The target was a carrier domain-containing protein from Paenibacillus.

Target sequence: MTNTSIDSIYNQVVHVIGKIVKKSPENIVDDHQLIEDLGLDSLLFLDLLAELEAKFGFELSIDDFDPEYFHSVHSTVAFVKDRVQA

Starting minibinder sequence: SSPEEARKAYKKSLELFAKELIDLSEILLEALEAAEQTEEIKEYIKEAKKLVEEAKKILKEMEATDEVDYEKIMGPLFKALGYILKAIKEAQ

In silico complex, binder last:
Amino acid sequence: MTNTSIDSIYNQVVHVIGKIVKKSPENIVDDHQLIEDLGLDSLLFLDLLAELEAKFGFELSIDDFDPEYFHSVHSTVAFVKDRVQA
Amino acid sequence: SSPEEARKAYKKSLELFAKELIDLSEILLEALEAAEQTEEIKEYIKEAKKLVEEAKKILKEMEATDEVDYEKIMGPLFKALGYILKAIKEAQ
């Protein structure tokens, strides 16, 4: 069993987002909106979803495709935390 | 630079994202329809098409007004994408 901290998940998600949108993690903050602040487009969104599934070992269900979950860094981190703890 | 200009820029960004996601969804649905389809995949395609058409209507309404509503436009689009990605996974 791995003792993964909440800070570790946050940092991992921010690194994934940074990889996808081509921004350094230190320039990404919790309340950044993925579309408006970070320039996410539809193809990058698909890449983000695939990278999150791969990195954190979960499979997205149809009910997980809720705009509340992926509008900001904060909401994306919260979603991943919930799926990792489930 | 003003709050109103920022809101208009946000609305344009959201409209562009929605248009791109609609176009991507239709390309993927066309590919799914060209492949061998189980009854389950056919149902996912049907649900996704319905949601994409709903999103197109909402986008047209949003473009015709000053209003912007992230959840109203992205709700159907994210759900359609869920059906599409599930169908792709079932097809492989």
């Amino acid at each position: 069993m791995t003792n993964t901290s909440i800070d570790s998940i946050y940092n991992q998600v921010v690194h994934v987002i940074g990889k996808i949108v081509k921004k350094s993690p230190e320039n990404i903050v919790d309340d950044h909106q993925l579309i408006e602040d970070l320039g996410l487009d539809s193809l990058l969104f698909l890449d983000l979803l695939a990278e999150l599934e791969a990195k954190f070992g979960f499979e997205l269900s149809i009910d997980d495709f809720d705009p509340e979950y992926f509008h900001s860094v904060h909401s994306t981190v919260a979603f991943v935390k919930d799926r990792v703890q489930a | 630079s003003s709050p109103e200009e920022a809101r208009k820029a946000y609305k344009k960004s959201l409209e562009l994202f929605a248009k791109e996601l609609i176009d991507l969804s239709e390309i993927l649905l066309e590919a799914l329809e060209a492949a061998e389809q189980t009854e389950e995949i056919k149902e996912y395609i049907k649900e996704a098409k319905k949601l994409v058409e709903e999103a197109k209507k909402i986008l047209k309404e949003m473009e015709a007004t000053d209003e912007v509503d992230y959840e109203k436009i992205m709700g159907p689009l994210f759900k359609a994408l869920g059906y599409i990605l599930k169908a792709i996974k079932e097809a492989q």

All structures and outcomes here were computed rather than measured, so every statement about binding is a prediction.

The starting binder served as the template, the best design so far, and first received F17Y/K86L. In helix 1, F17 had packed against target I35, L40, D41, S42 and F45; in helix 3, K86 had rested on target I62. Engagement with the target was predicted to be severely impaired. Y17 lost L40 and F45, L86 only grazed I62, and binder L81 left target F65. A hydroxyl may be hard to accommodate in the largely nonpolar site around position 17, although either substitution could have contributed.

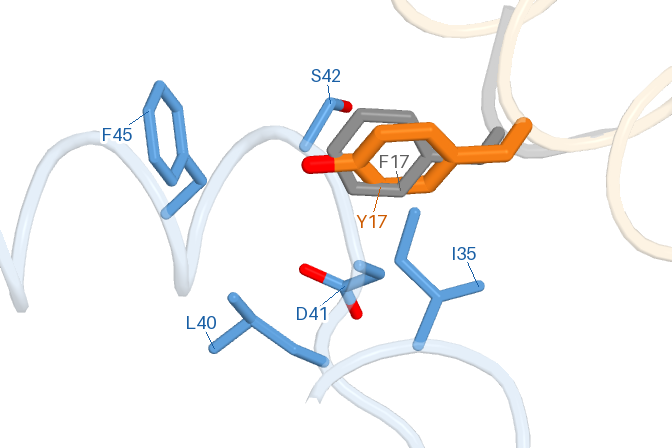
F17Y beside target I35, L40, D41, S42 and F45, with the old side chain gray, the new one orange and target residues blue. In every panel, a dashed line is a polar contact in that particular model; the text counts only contacts that most of the models share.

In E20Q/E71S, binder E20 had lain near the like-charged target D41, and E71 had just brushed target P67. Judged against the template, the pair conferred improved predicted binding and was carried forward. Q20 lightly touched target D41 and S42, S71 hydrogen-bonded to target E68, and binder F17 and L21 gained backbone hydrogen bonds to S42. Removing negative charge near an acidic surface probably helped.

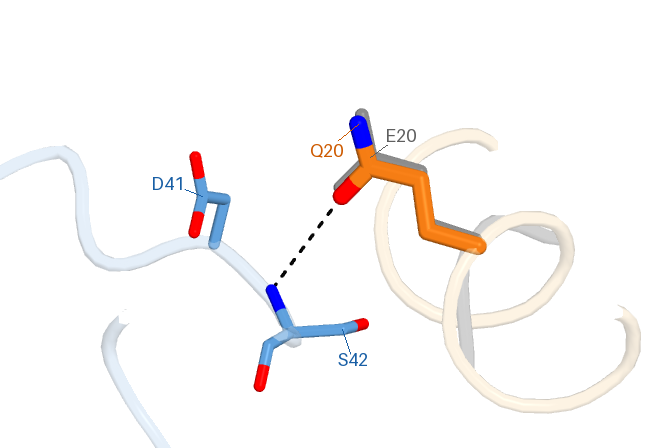
E20Q beside target D41 and S42.

The next design carried V52I/F78R/L81F/K86R. Binder V52 had no steady target contact, but F78 had packed on target F45, F65, P67 and F70, L81 on F45, L46 and F65, and K86 on I62. Under this variant, the modelled interaction was strongly disfavoured. No reliable complex emerged. Placing a charged arginine among aromatic rings while enlarging its neighbour may have disrupted the hydrophobic centre.

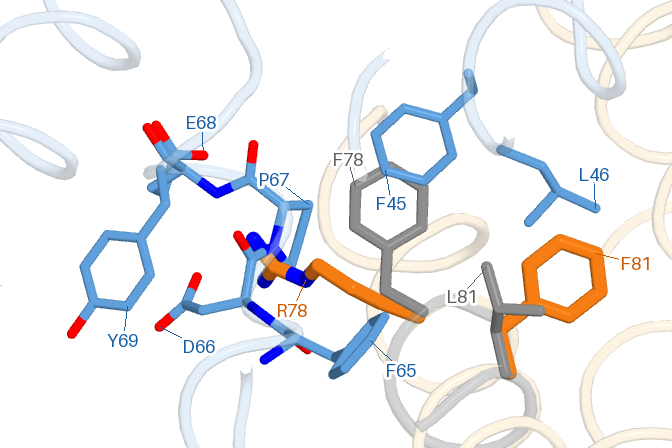
F78R and L81F, laid onto the earlier design's pose, with target F45, L46, F65, D66, P67, E68 and Y69.

S13A/Y83Q replaced a binder serine that skimmed target I35 and a tyrosine that packed on target I62. The binder's engagement was expected to be impaired. Both new residues kept those contacts, but binder K79 lost its salt bridge to target D63. Glutamine may have covered I62 less well than an aromatic ring.

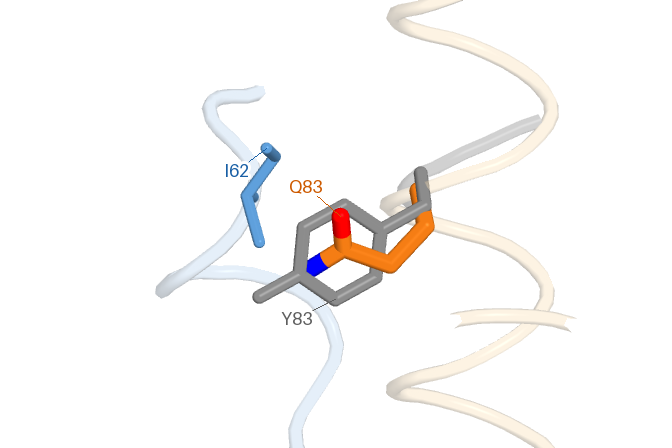
Y83Q beside target I62.

In R7Y/I73L/K86E/K89R, binder R7 and I73 had no steady target contacts, K86 had packed on target I62, and K89 had formed salt bridges with target E53 and E59. The combination conferred better predicted binding and became the template. Y7 and L73 stayed out of contact, E86 still packed on I62, and R89 packed and paired with E59 while losing E53. Binder L14 also reached target I35. This added packing may have helped, but no single substitution could be credited.

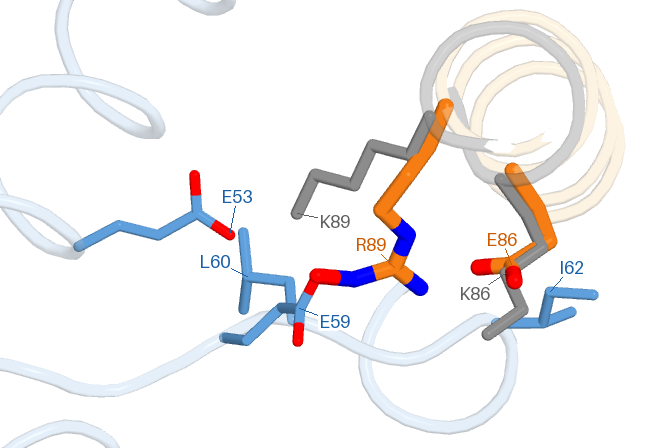
K89R and K86E with target E53, E59, L60 and I62.

F17L/Q20M altered the binder phenylalanine lodged between target I35 and F45, and a glutamine that in this template packed on target S42 and hydrogen-bonded to its backbone. The modelled interaction was heavily disfavoured. The binder found no dependable position, perhaps because leucine filled less space than the ring and methionine could not replace the amide's hydrogen bond.

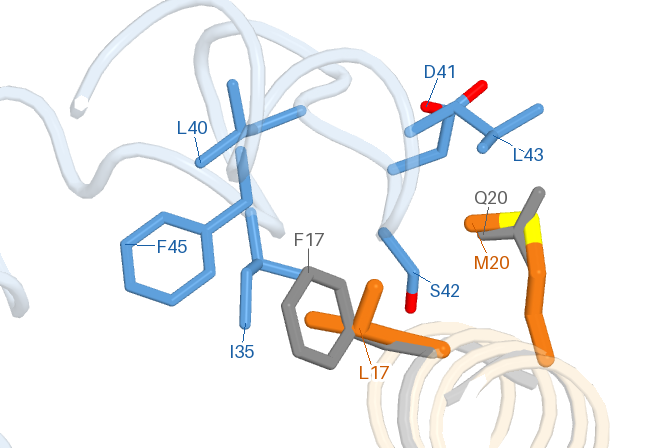
F17L and Q20M, laid onto the earlier design's pose, with target I35, L40, D41, S42, L43 and F45.

Y70V was tested alone. Binder Y70 had packed on target P67 and H71 and hydrogen-bonded to the P67 backbone. With valine, engagement was predicted to weaken. V70 made no steady target contact, and binder S71 lost its bond to target E68. Valine was evidently too short to reach this part of the surface.

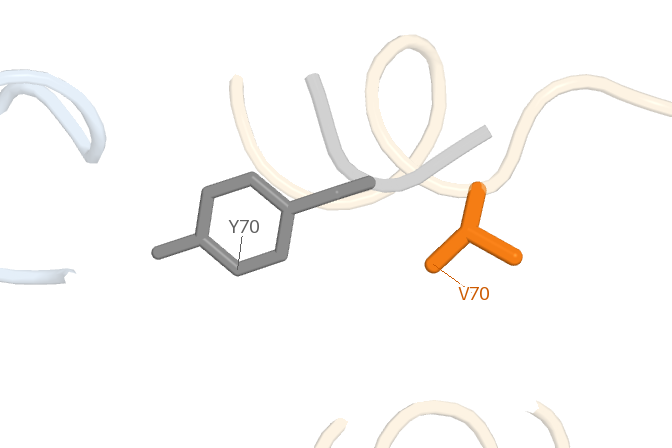
Y70V, with the old binder laid onto the new pose and no target residue near enough to draw.

In L24E/M74F, binder L24 had packed on target L43 and L46, and M74 on target P67. Relative to the template, the pair conferred greatly diminished predicted binding. F74 kept P67, but E24 lost L46, the backbone bonds from binder F17 and L21 to target S42 disappeared, and binder Y44 left target I62. A carboxylate against leucines was a likely liability, though the bulkier F74 may have shared the cost.

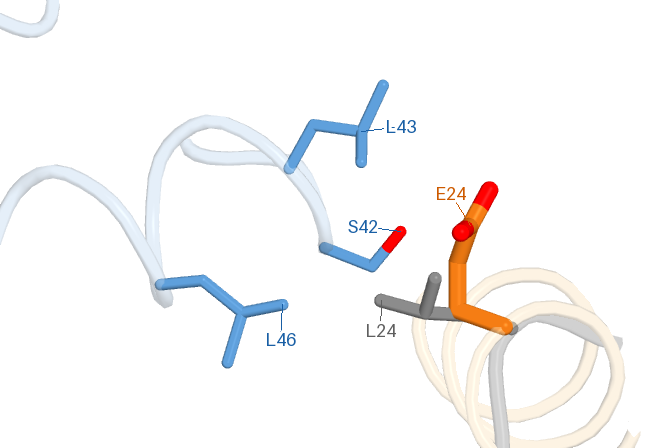
L24E with target S42, L43 and L46.

E30A changed a helix 1 residue with no steady target contact. Under this variant, the modelled interaction was essentially unaffected, and the template was kept. A30 also stayed clear of the target. Binder L24 gained target S42 and binder L85 gained target L46, without evident benefit.

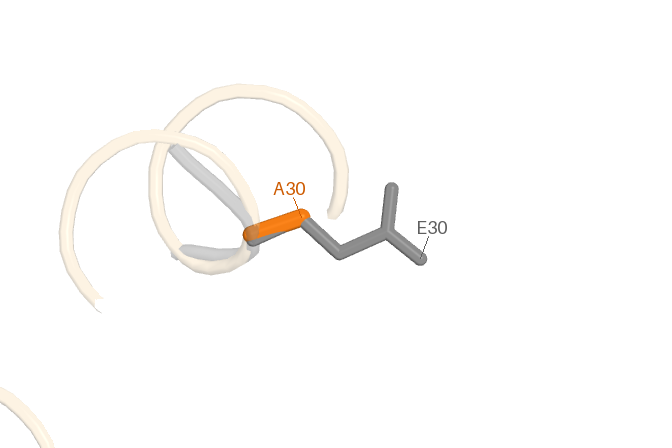
E30A, with no target residue near enough to draw.

F17W/Q20A/L24F/F78Y involved both main binding helices. Binder F17, Q20 and L24 had covered target I35 and parts of the stretch from L40 to L46, while F78 had sat against target F45, F65, P67 and F70. Engagement was predicted to be badly impaired. No trustworthy placement was found. Enlarging several closely packed side chains at once may have overcrowded the interface.

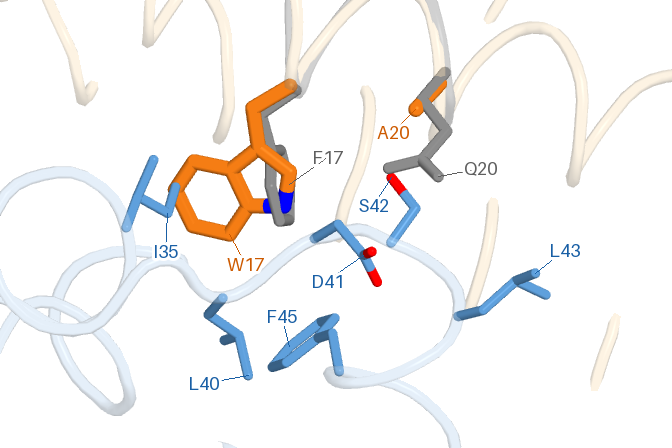
F17W and Q20A, laid onto the earlier design's pose, with target I35, L40, D41, S42, L43 and F45.

A55G removed a methyl group in helix 2, where the binder had no steady contact with the target. It conferred improved predicted binding and was adopted into the template. G55 made no steady contact either, and glycine usually destabilizes helices, so the gain had no clear structural explanation.

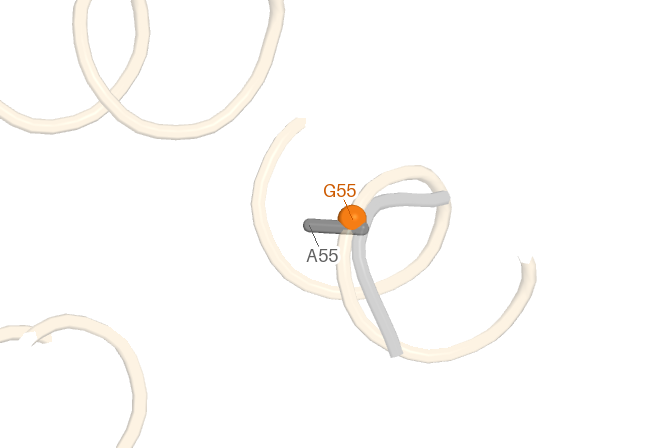
A55G, with no target residue near enough to draw.

In F17V/Y70S/M74L/F78M, binder F17 had spanned the site from target I35 to F45, while Y70, M74 and F78 had surrounded target P67. The modelled interaction was strongly disfavoured. V17 packed only on I35, though it kept its backbone bond to target S42, and S70 lost steady contact. L74 retained P67, and M78 exchanged target F70 for D66. Together, the losses suggested that smaller side chains could not cover the surface the aromatic rings had.

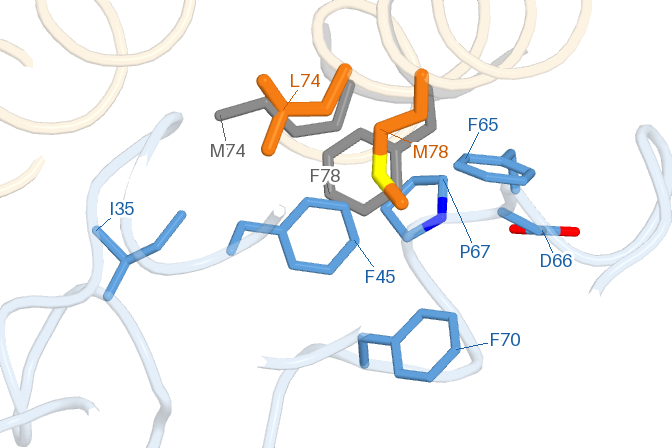
F78M and M74L with target I35, F45, F65, D66, P67 and F70.

A6M/F17H/E86L/R89V followed. Binder A6 had grazed target E36, F17 had occupied its usual site, E86 had packed on target I62, and R89 had paired with target E59. Engagement was expected to fall sharply. The complex could not be modelled with confidence. A polar ring at 17 and the removal of the charge at 89 were both plausible causes.

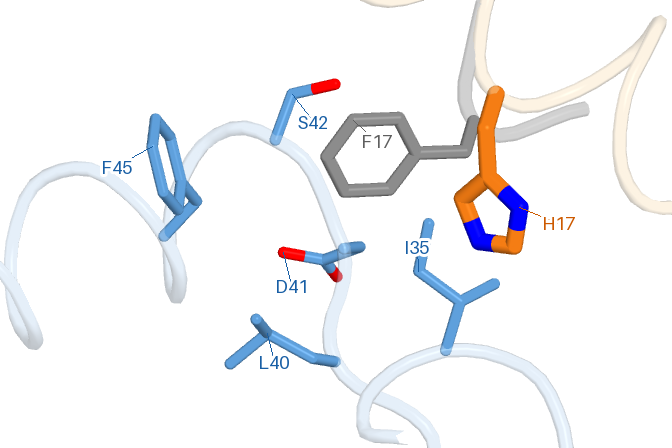
F17H with target I35, L40, D41, S42 and F45.

S71E/R89K restored two starting residues. Binder S71 had hydrogen-bonded to target E68, and R89 had formed a salt bridge with target E59. The pair conferred no appreciable change in predicted binding and was not retained. E71 packed on E68 despite their like charges, while K89 kept the salt bridge and hydrogen-bonded to the target L60 backbone. Either both positions were tolerant or the effects cancelled.

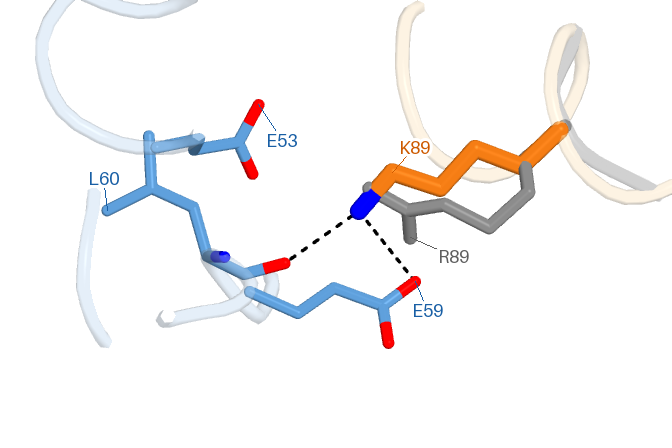
R89K with target E53, E59 and L60.

Y70H returned to the binder tyrosine that lay on target P67 and H71 and bonded to the P67 backbone. Under this variant, the modelled interaction was disfavoured. H70 preserved the packing but lost the hydrogen bond, suggesting that the reach of tyrosine's hydroxyl mattered as well as its ring.

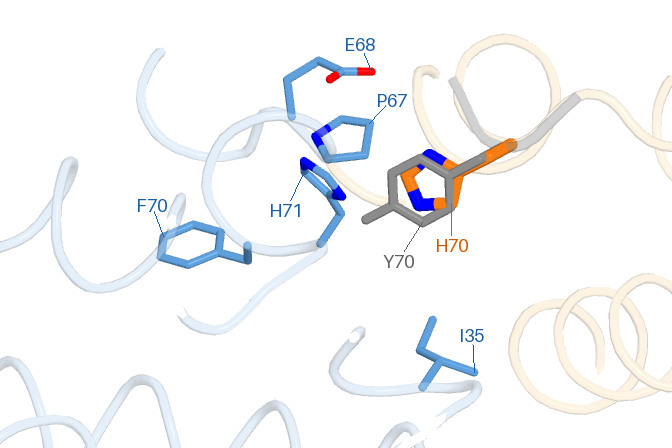
Y70H with target I35, P67, E68, F70 and H71.

Q20E/Y70R replaced the same tyrosine along with binder Q20, which now only lightly touched target D41 and S42. Engagement was predicted to be impaired. R70 bonded to the target P67 backbone, packed on H71 and gained a salt bridge to E36, but no longer packed on P67. E20 again faced target D41, and although it made a backbone bond to S42, those from binder F17 and L21 were lost. Charge repulsion and poorer packing may have outweighed the new salt bridge.

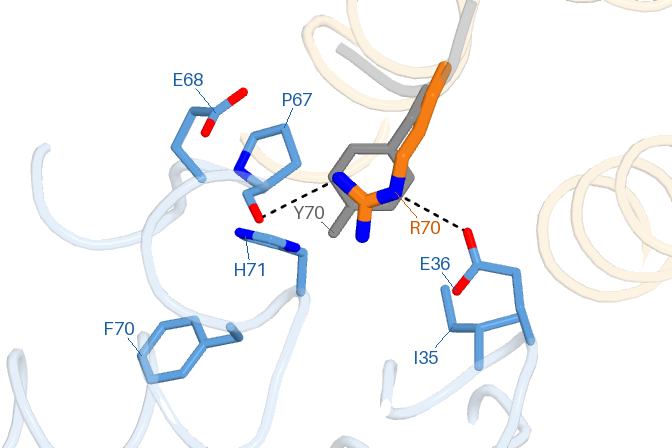
Y70R with target I35, E36, P67, E68, F70 and H71.

L81K changed only the binder leucine that packed on target F45, L46 and F65. Against the template, it conferred much weaker predicted binding. K81 kept L46 and F65 but lost F45, and the backbone bonds from binder F17 and L21 to target S42 vanished. Burying a charge in this hydrophobic patch was the probable cost.

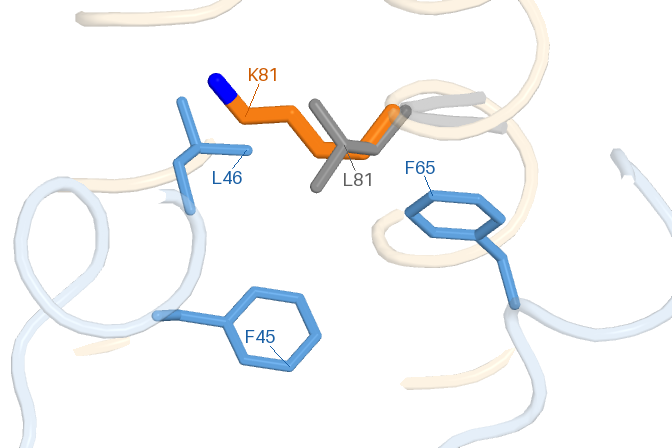
L81K with target F45, L46 and F65.

G82D added a side chain where the binder had only brushed target I62 and F65. The modelled interaction was strongly disfavoured. D82 packed on both and hydrogen-bonded to the I62 backbone, but binder L81 and L85 lost F65, and binder F78 lost target F70. Glycine had probably left room for helix 3 to lie close, so that aspartate made its own contacts at its neighbours' expense.

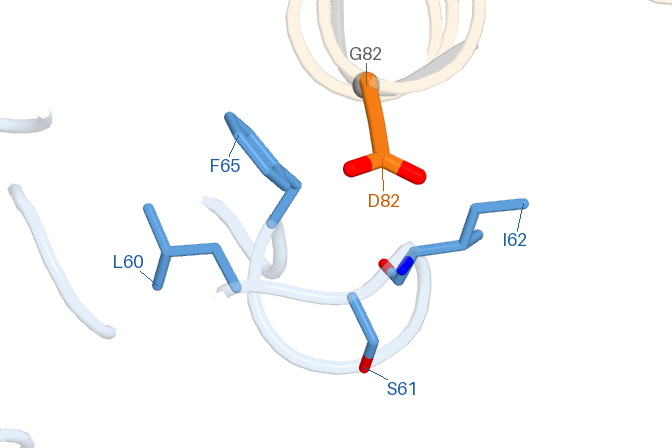
G82D with target L60, S61, I62 and F65.

The best design overall combined R7Y/E20Q/A55G/E71S/I73L/K86E/K89R. It had a confidently modelled interface and was predicted to bind far better than the starting binder.

Final sequence: SSPEEAYKAYKKSLELFAKQLIDLSEILLEALEAAEQTEEIKEYIKEAKKLVEEGKKILKEMEATDEVDYSKLMGPLFKALGYILEAIREAQ

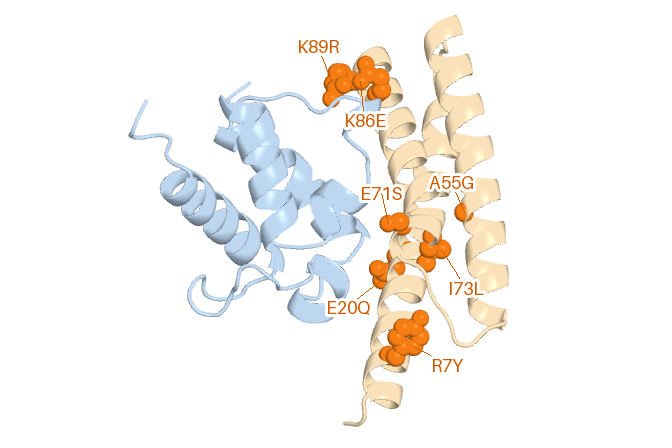
The final complex, with the target pale blue, the binder pale orange and side chains that differ from the start as orange spheres.

The predictions favoured a closely fitted hydrophobic centre on binder helices 1 and 3: F17 between target I35 and F45, L24 on target L43 and L46, F78 among target F45, F65, P67 and F70, and L81 and L85 over target L46 and F65. Every design that replaced F17, L24 or F78 fared far worse, though always with other substitutions present. Single substitutions gave firmer support for a nonpolar residue at 81, glycine at 82, and tyrosine at 70, which both packed on target P67 and bonded to its backbone.

Around this centre, the predictions favoured neutral glutamine at binder position 20 near target D41, tyrosine at 83 against target I62, and arginine or lysine at 89 opposite target E59, although these preferences came from combined substitutions. They argued against burying charges, resizing the central aromatic residues, crowding position 82, and gaining a polar contact at the expense of existing packing.